Q: What are the starting sequences?

A: The target, an NAD(P)-binding protein from Microbotryomycetes: MPTSYLITGASRGLGFETTRQLLTTSESNVVFAAARDPRSSKALQALAEEYKPRLHLVTLDTTSQVSVDAAVAQVTKILGDQGLDALLNNAGVFSGGPTTFSTADKDSLIADISTNLYGVIYTTQGFLPLLRKGQKKQIFVTSSIMGSMGDDLGKTAYAINYSVSKAAVNMWTLKVANELGPDGFTVVPFHPGYVKTDMNGGTGGEITPQVSVEKTLKNIILKVKPEDNGKFLSYDGRQLKW

The starting design, a 67-residue minibinder: REEIIEELRRRLAALAENEDERALGRRFAGVLVLYADQNPDAPDAELRLHMEQLVDGFAAALKRRRQ

Modelled complex:
């Protein structure tokens, strides 16, 4: 039985690596790699050719309702009578940097909220009918420990706009988990670690996308069961404070 | 880019007095790593300003924890 995944923000970083590792994990996995301009990514194009016909490239700007509607229509056509098993809301931005209340600007808050919250909402609402037809009924949201009000880093680190955007999506995700859980959905936000795209390991506690995705797949995406619905998880398997 | 991140790590490590504080410093440095990864076109001058803010923030956090 094929298992189908849609991943937003798939042209680089965690999204690209998640796409790649899902395809290598099982010959039964079908992946929809969604990005704003997937045709401009030579890496995605090469991957799609290598794993044809199990990888489909989808144009998706998560902040545009028109774009979401078009992506849903495209995926529906490809799936035919089948549903989508899992949605991985991976697209995200960190626009304003490590700023405080006194130094943060409104435009970076708007940018972070637009992608990290509204984009997740639009995409999830758009794909919900397909997810209801799927077998796994899974929704994942890439969040951050920086959005945790209970963790020391979330309370004491700068990056107020980014932290607010991730705290907001955490609350939204918890509400969705509570609403959809009775229908068999597993809805989980998670922290992927501190990821640096252009290195094979780090000396300061950051991890590569390859390591982050390997652990996230093992400990979260491929492991969670309905009993895990509404838990805030870390790539390394820990449950985080909200 | 790498030079700035390594300078940040070095400066945060120099402020820390124990392993708990060093661990917190690594998490502060991770904020700049995430920002740089998400903003590949950010100029070095901007990253240096963010580094200075993180150093000041970490020093203040240590002061509060040691009280």
């Amino acid at each position: 039985m094929p298992t189908s995944y849609l991943i937003t923000g798939a042209s680089r970083g965690l999204g690209f690596e998640t796409t790649r590792q899902l395809l290598t994990t099982s010959e039964s996995n079908v992946v929809f790699a969604a990005a704003r301009d997937p045709r401009s990514s030579k890496a995605l194009q090469a991957l799609a050719e290598e794993y044809k016909p199990r990888l489909h490239l989808v144009t998706l700007d998560t902040t545009s309702q028109v774009s979401v509607d078009a992506a849903v229509a495209q995926v529906t056509k490809i799936l035919g009578d089948q549903g989508l098993d899992a949605l991985l809301n991976n697209a995200g931005v960190f626009s304003g940097g490590p700023t405080t209340f006194s130094t943060a600007d409104k435009d970076s808050l708007i940018a972070d909220i637009s992608t990290n919250l509204y984009g997740v909402i639009y995409t999830t609402q758009g794909f919900l009918p397909l997810l209801r037809k799927g077998q796994k009924k899974q929704i994942f949201v890439t969040s951050s420990i920086m959005g945790s009000m209970g963790d020391d880093l979330g309370k004491t680190a700068y990056a107020i706009n980014y932290s607010v955007s991730k705290a907001a999506v955490n609350m939204w995700t918890l509400k969705v988990a509570n609403e959809l859980g009775p229908d068999g959905f597993t809805v989980v936000p998670f922290h992927p670690g501190y990821v640096k795209t252009d290195m094979n390991g780090g000396t300061g506690g950051e991890i590569t996308p390859q390591v982050s995705v390997e652990k996230t797949l093992k400990n979260i995406i491929l492991k969670v069961k309905p009993e895990d619905n509404g838990k805030f998880l870390s790539y390394d398997g820990r449950q985080l404070k909200w | 880019r790498e030079e700035i991140i390594e300078e940040l790590r070095r400066r945060l490590a120099a402020l820390a007095e124990n392993e708990d504080e060093r661990a917190l410093g690594r998490r502060f440095a991770g904020v700049l790593v995430l920002y740089a990864d998400q903003n590949p076109d950010a100029p070095d001058a901007e990253l240096r300003l963010h580094m200075e803010q993180l150093v000041d923030g970490f020093a203040a956090a240590l002061k509060r924890r040691r009280q």

Q: Where do they meet?

A: The binder's second and third helices lie against target loops carrying Phe94, Pro98 and Tyr158, and helices carrying Met146 and Leu153. Charged target residues such as Arg12 and Asp152 offer salt bridges. All structures and outcomes here are computed, not measured.

Q: Is R27L predicted to bind better, worse or the same as the starting design?

A: Worse. Binder Arg27 forms a salt bridge with target Asp151, which leucine cannot do, and the variant finds no reliable placement.

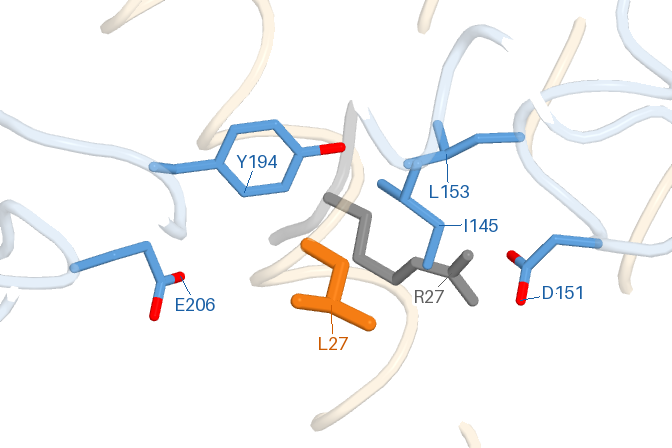
R27L near target Asp151 and Leu153, with the old side chain gray, the new one orange and target residues blue. These views use one predicted model apiece and draw its polar contacts as dashes; the text counts only contacts that most of the models share.

Q: Tell me what E6N does to predicted affinity.

A: Leaves it about unchanged. Glu6, in the binder's first helix, only grazes target Thr203, and asparagine has no steady partner. Target Arg12 trades a salt bridge with binder Asp37 for a hydrogen bond with binder Gln38.

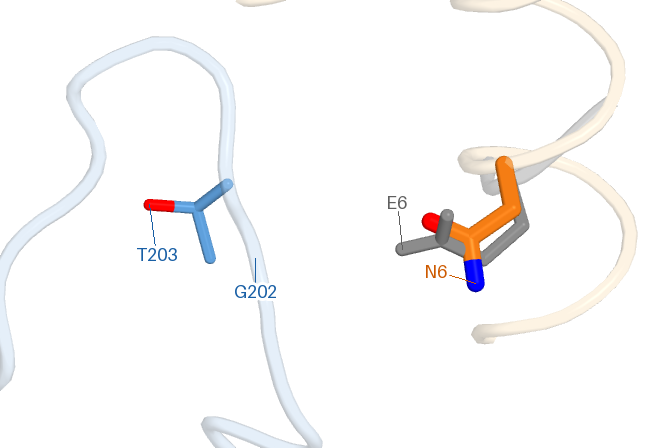
E6N beside target Gly202 and Thr203.

Q: With E2Q, is modelled binding tightened or loosened?

A: Seemingly neither. The binder's salt bridge to target Lys196 becomes a hydrogen bond, suggesting that charge matters little here.

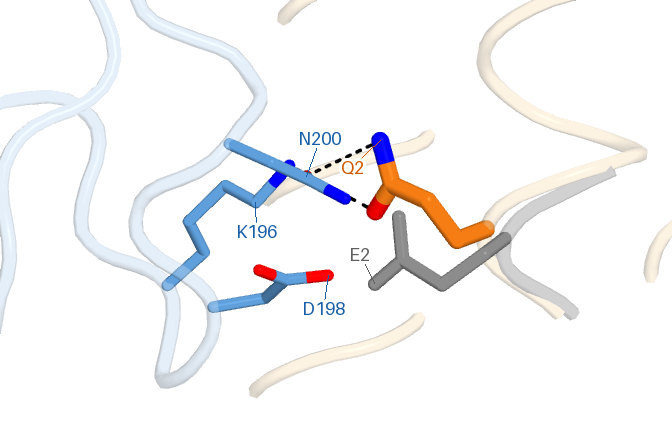
E2Q near target Lys196 and Asp198.

Q: How does F28K compare with the current lead, still the starting design?

A: It probably underperforms. Binder Phe28, in the second helix, rests against target Leu153 and Thr156. Lysine puts a charge on that largely nonpolar patch, which may be why no dependable complex emerges.

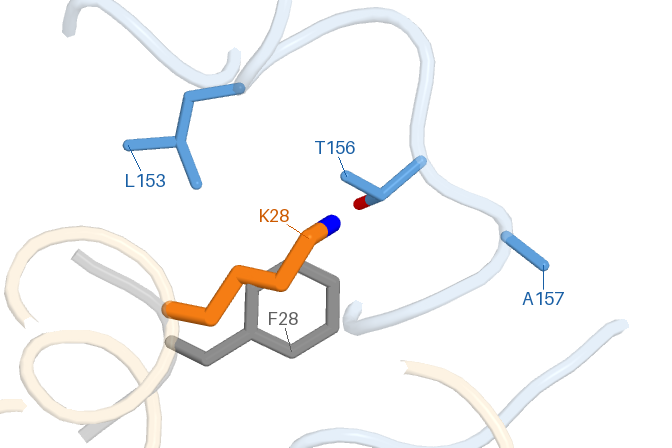
F28K by target Leu153 and Thr156.

Q: Would R9S with R27E be expected to raise or lower binding?

A: Raise it, most likely by a lot, and this variant becomes the current lead. Binder Ser9 gives up arginine's contact with target Gly204 and salt bridge to Glu206. Binder Glu27 swaps the bridge to target Asp151 for one to Arg238 and a hydrogen bond to His191, despite nearby Asp236. Binder Val33 and Leu34 also settle against target Tyr194. The new polar partners plausibly help, but the two changes share the credit.

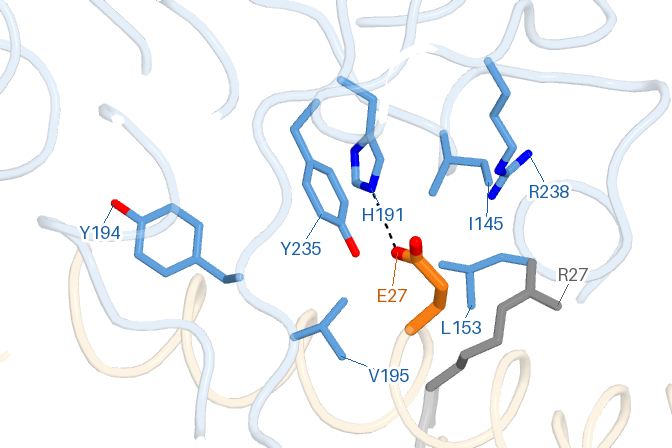
R27E among target His191, Tyr235 and Arg238.

Q: Does R26K with R64L weaken or strengthen the predicted association?

A: Weakens it greatly. Binder residue 26 skims target Lys196 either way, while Leu64 loses arginine's light touch on target Asp152, Lys155 and Thr156. Binder Ala61 also leaves that aspartate. These small losses hardly explain the drop.

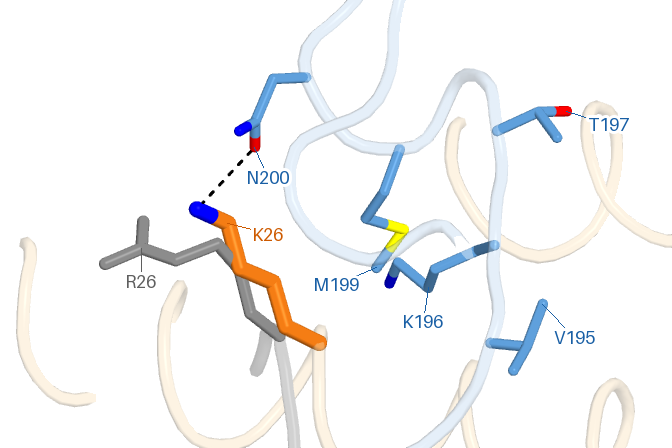
R26K near target Val195 and Lys196.

Q: Is G30Y with L34K predicted to be better, worse or the same?

A: Far worse. Binder Gly30 just brushes target Tyr194, whereas tyrosine spreads along the loop from His191 to Tyr194. But binder Lys34 largely gives up leucine's fit against target Phe94, Tyr162 and Tyr194. Either crowding the loop or putting a charge among aromatic rings could be responsible.

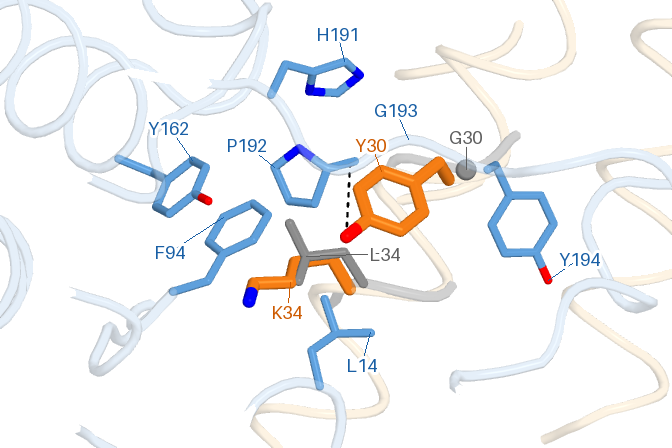
G30Y and L34K among target Phe94, Tyr162 and Tyr194.

Q: What do I5L and G30A do to computed affinity?

A: Lower it sharply. Binder Leu5 gains a faint contact with target Ile207, and binder Ala30 presses against target Gly193 and Tyr194. The binder shifts, pulling its Phe28 off target Thr156 and its Val31 off Leu153. Position 30 may have no room to spare, though neither substitution there is tested alone.

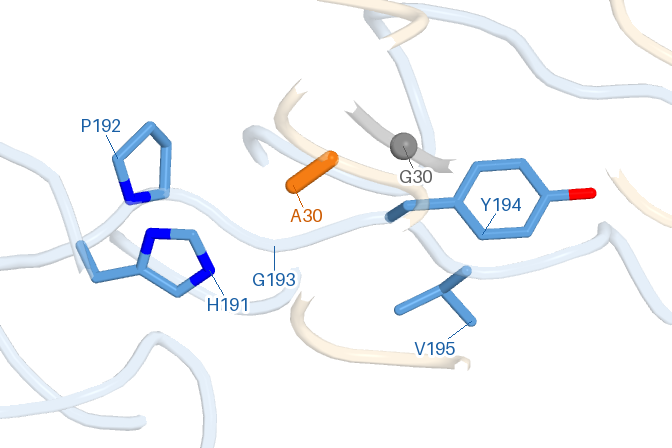
G30A beside target Gly193 and Tyr194.

Q: With V31K and N39V, is predicted binding tightened or loosened?

A: Much loosened, by the look of it, with no trustworthy arrangement. Binder Val31 nestles among target Met146, Leu153 and Tyr158, an unlikely home for a charge. In the loop after the binder's second helix, Asn39 hydrogen-bonds to target Phe94's backbone, which valine's side chain cannot do. Either could matter.

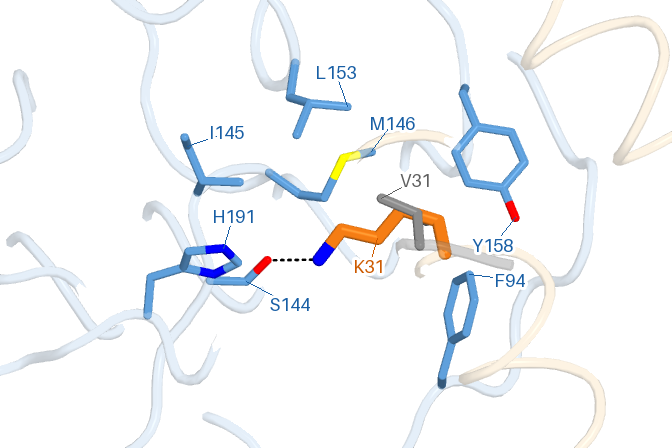
V31K among target Met146, Leu153 and Tyr158.

Q: How does Y35L with L54M compare with the current lead?

A: It probably underperforms by a wide margin. Binder residue 35 keeps target Phe94 but loses Gly96. In the binder's third helix, Met54 reaches beyond target Tyr158 to Pro98, Met146 and Ala159. The binder moves, and its Glu27 loses the hydrogen bond to target His191, so the added contacts may come at the expense of the overall fit.

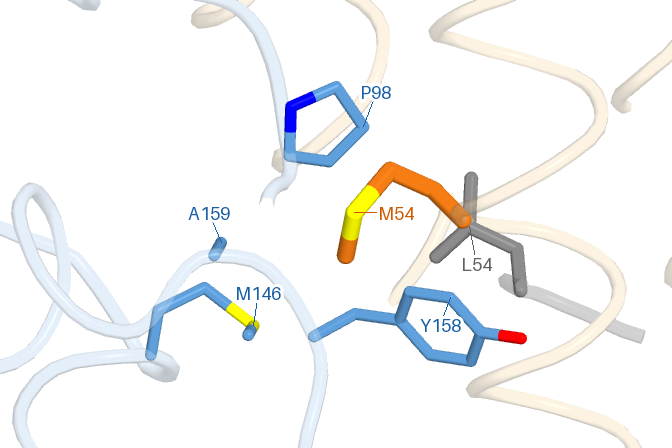
L54M near target Pro98, Met146 and Tyr158.

Q: Would F28E be expected to raise or lower binding?

A: Lower it steeply, most likely, leaving no convincing complex. Both charges now fare poorly here, suggesting that target Leu153 and Thr156 favor a nonpolar neighbor.

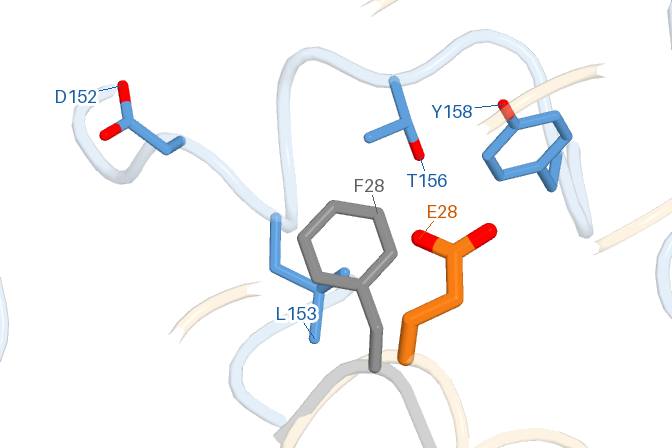
F28E near target Asp152, Leu153 and Thr156.

Q: Does I5F with E46N weaken or strengthen the modelled association?

A: Weakens it greatly. Binder residue 5 has no steady target contact before or after. The shorter Asn46 loses glutamate's hydrogen bond to target Gly97's backbone, and the binder shifts, its His50 and Gln53 leaving target Thr99. That bond may steady the helix, but Phe5 could also act indirectly.

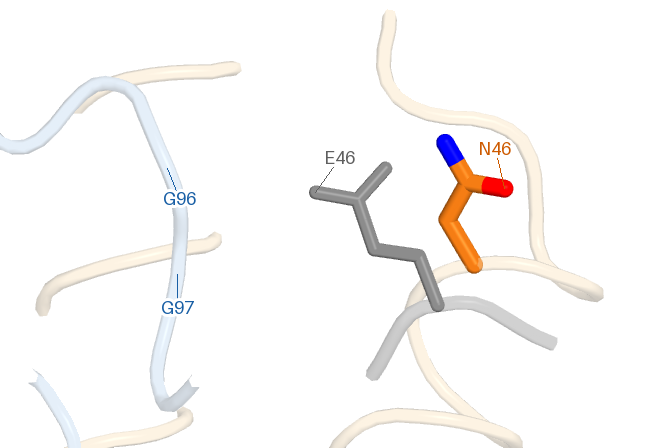
E46N beside target Gly96 and Gly97.

Q: Is E27V predicted to be better, worse or the same?

A: Far worse, with no reliable docking. Valine cannot replace binder Glu27's bonds to target His191 and Arg238. Like leucine earlier, it suggests this position needs a polar tip.

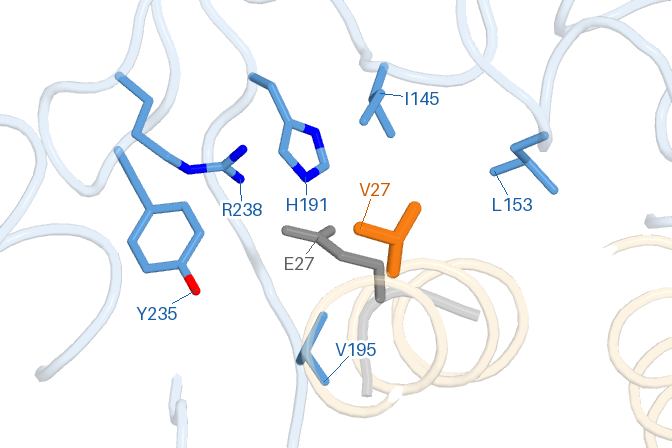
E27V near target His191 and Arg238.

Q: What do E27Y and F28L do to predicted affinity?

A: Lower it sharply, and the placement becomes uncertain. Binder Tyr27 lacks the charge that pairs with target Arg238, and binder Leu28 offers target Leu153 less surface than phenylalanine. Their effects cannot be separated.

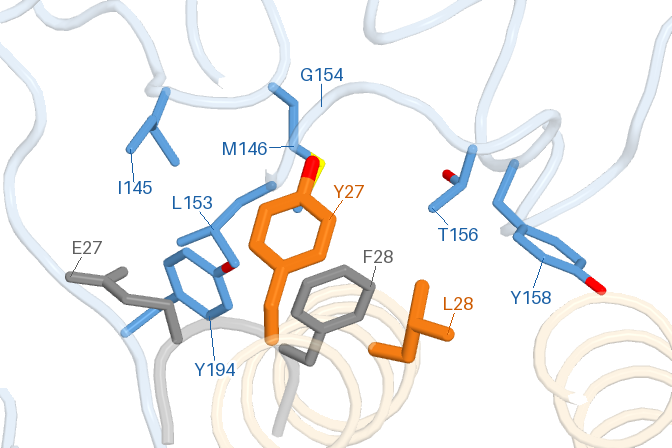
E27Y and F28L near target Ile145, Leu153 and Thr156.

Q: With V31I and Y35V, is modelled binding tightened or loosened?

A: Considerably loosened, apparently, with no clear bound arrangement. Binder Ile31 adds bulk where valine meets target Met146 and Leu153, while binder Val35 removes the ring lying over target Phe94 and Gly96. Staying hydrophobic seems insufficient, though either change could be responsible.

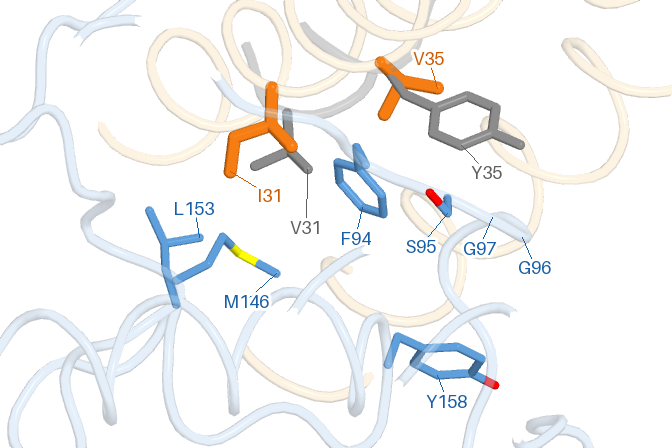
V31I and Y35V near target Phe94, Gly96 and Met146.

Q: How does D37E compare with the current lead?

A: It probably matches it, and is not carried forward. Binder residue 37 keeps its salt bridge to target Arg12 but loses its backbone hydrogen bond there and its contact with Tyr194. Binder Arg64 gains a bridge to target Asp152, perhaps compensating.

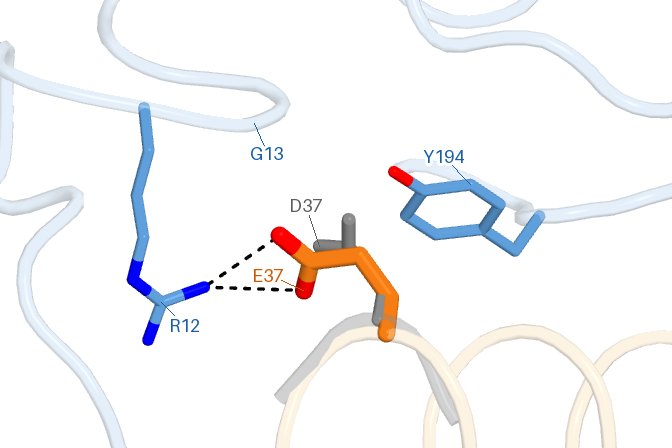
D37E near target Arg12 and Tyr194.

Q: Would V33R be expected to raise or lower binding?

A: Lower it substantially, most likely. Binder Val33 sits against target Tyr194, whereas arginine lies along target Lys196. Trading a nonpolar fit for a like-charged neighbor plausibly costs, and binder Glu46 and Gln53 also lose hydrogen bonds to the target.

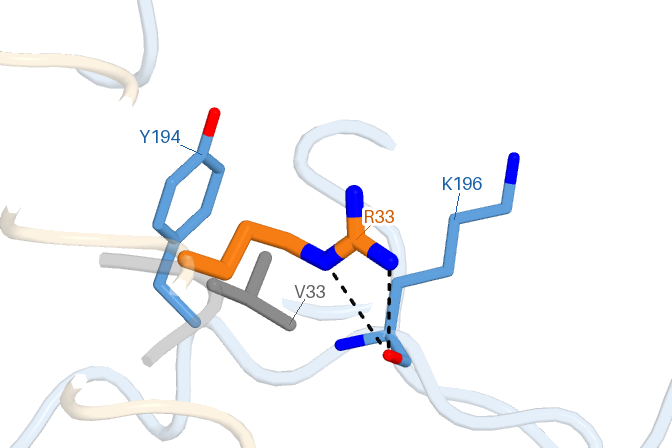
V33R by target Tyr194 and Lys196.

Q: Does H50F weaken or strengthen the predicted association?

A: Strengthens it, making this the current lead. Binder His50 touches target Thr99 and hydrogen-bonds to Tyr158. Phenylalanine gives up that bond but fits among target Phe94, Gly97, Pro98 and Tyr158, and binder Tyr35 gains contact with the same glycine and proline. A nonpolar ring appears to suit this aromatic and proline surface, despite some lost contacts elsewhere.

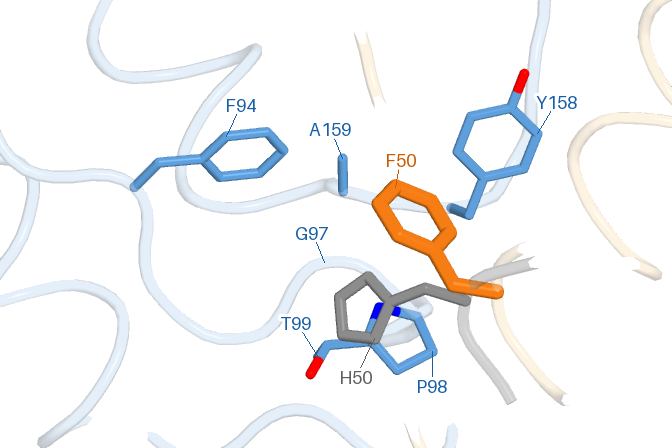
H50F among target Phe94, Pro98 and Tyr158.

Q: Which design comes out best overall?

A: The one carrying R9S, R27E and H50F. It is predicted to bind far better than the start, with a confidently modelled interface.

Its sequence: REEIIEELSRRLAALAENEDERALGREFAGVLVLYADQNPDAPDAELRLFMEQLVDGFAAALKRRRQ

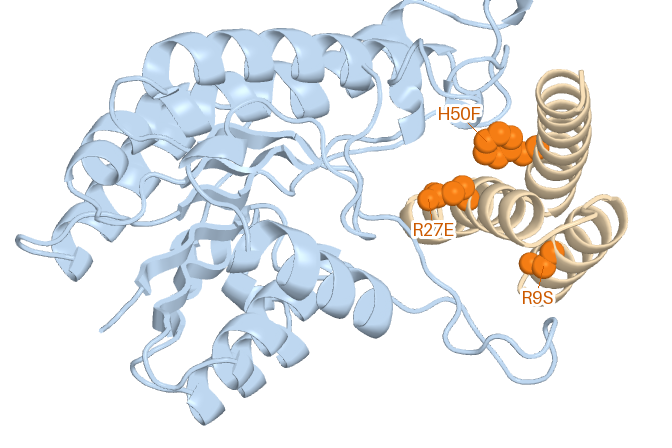
The final complex, with the target pale blue, the binder pale orange and side chains that differ from the start as orange spheres.

Q: What does this target want from a binder?

A: The predictions favor a nonpolar core: binder Phe28 against target Leu153, Val31 against Phe94 and Met146, Val33 and Leu34 against Tyr194, and the rings of Tyr35 and Phe50 over the loop from Phe94 to Pro98.

Around it, they favor glutamate at binder position 27, alongside Ser9. In the final model, Glu27 hydrogen-bonds to target His191 and Tyr235 and no longer bridges to Arg238. Either acid serves at binder position 37, facing target Arg12, while binder Arg64 and Arg65 pair with target Asp152. Binder positions 2 and 6 tolerate the amides tried.

The predictions disfavor charges at binder position 28, arginine at 33 and aliphatic residues at 27. Less certainly, since the evidence comes from paired changes, they argue against enlarging Gly30 or Val31, putting lysine at 34, shrinking Tyr35, or giving up the hydrogen bonds that Asn39 and Glu46 can make to the target's backbone.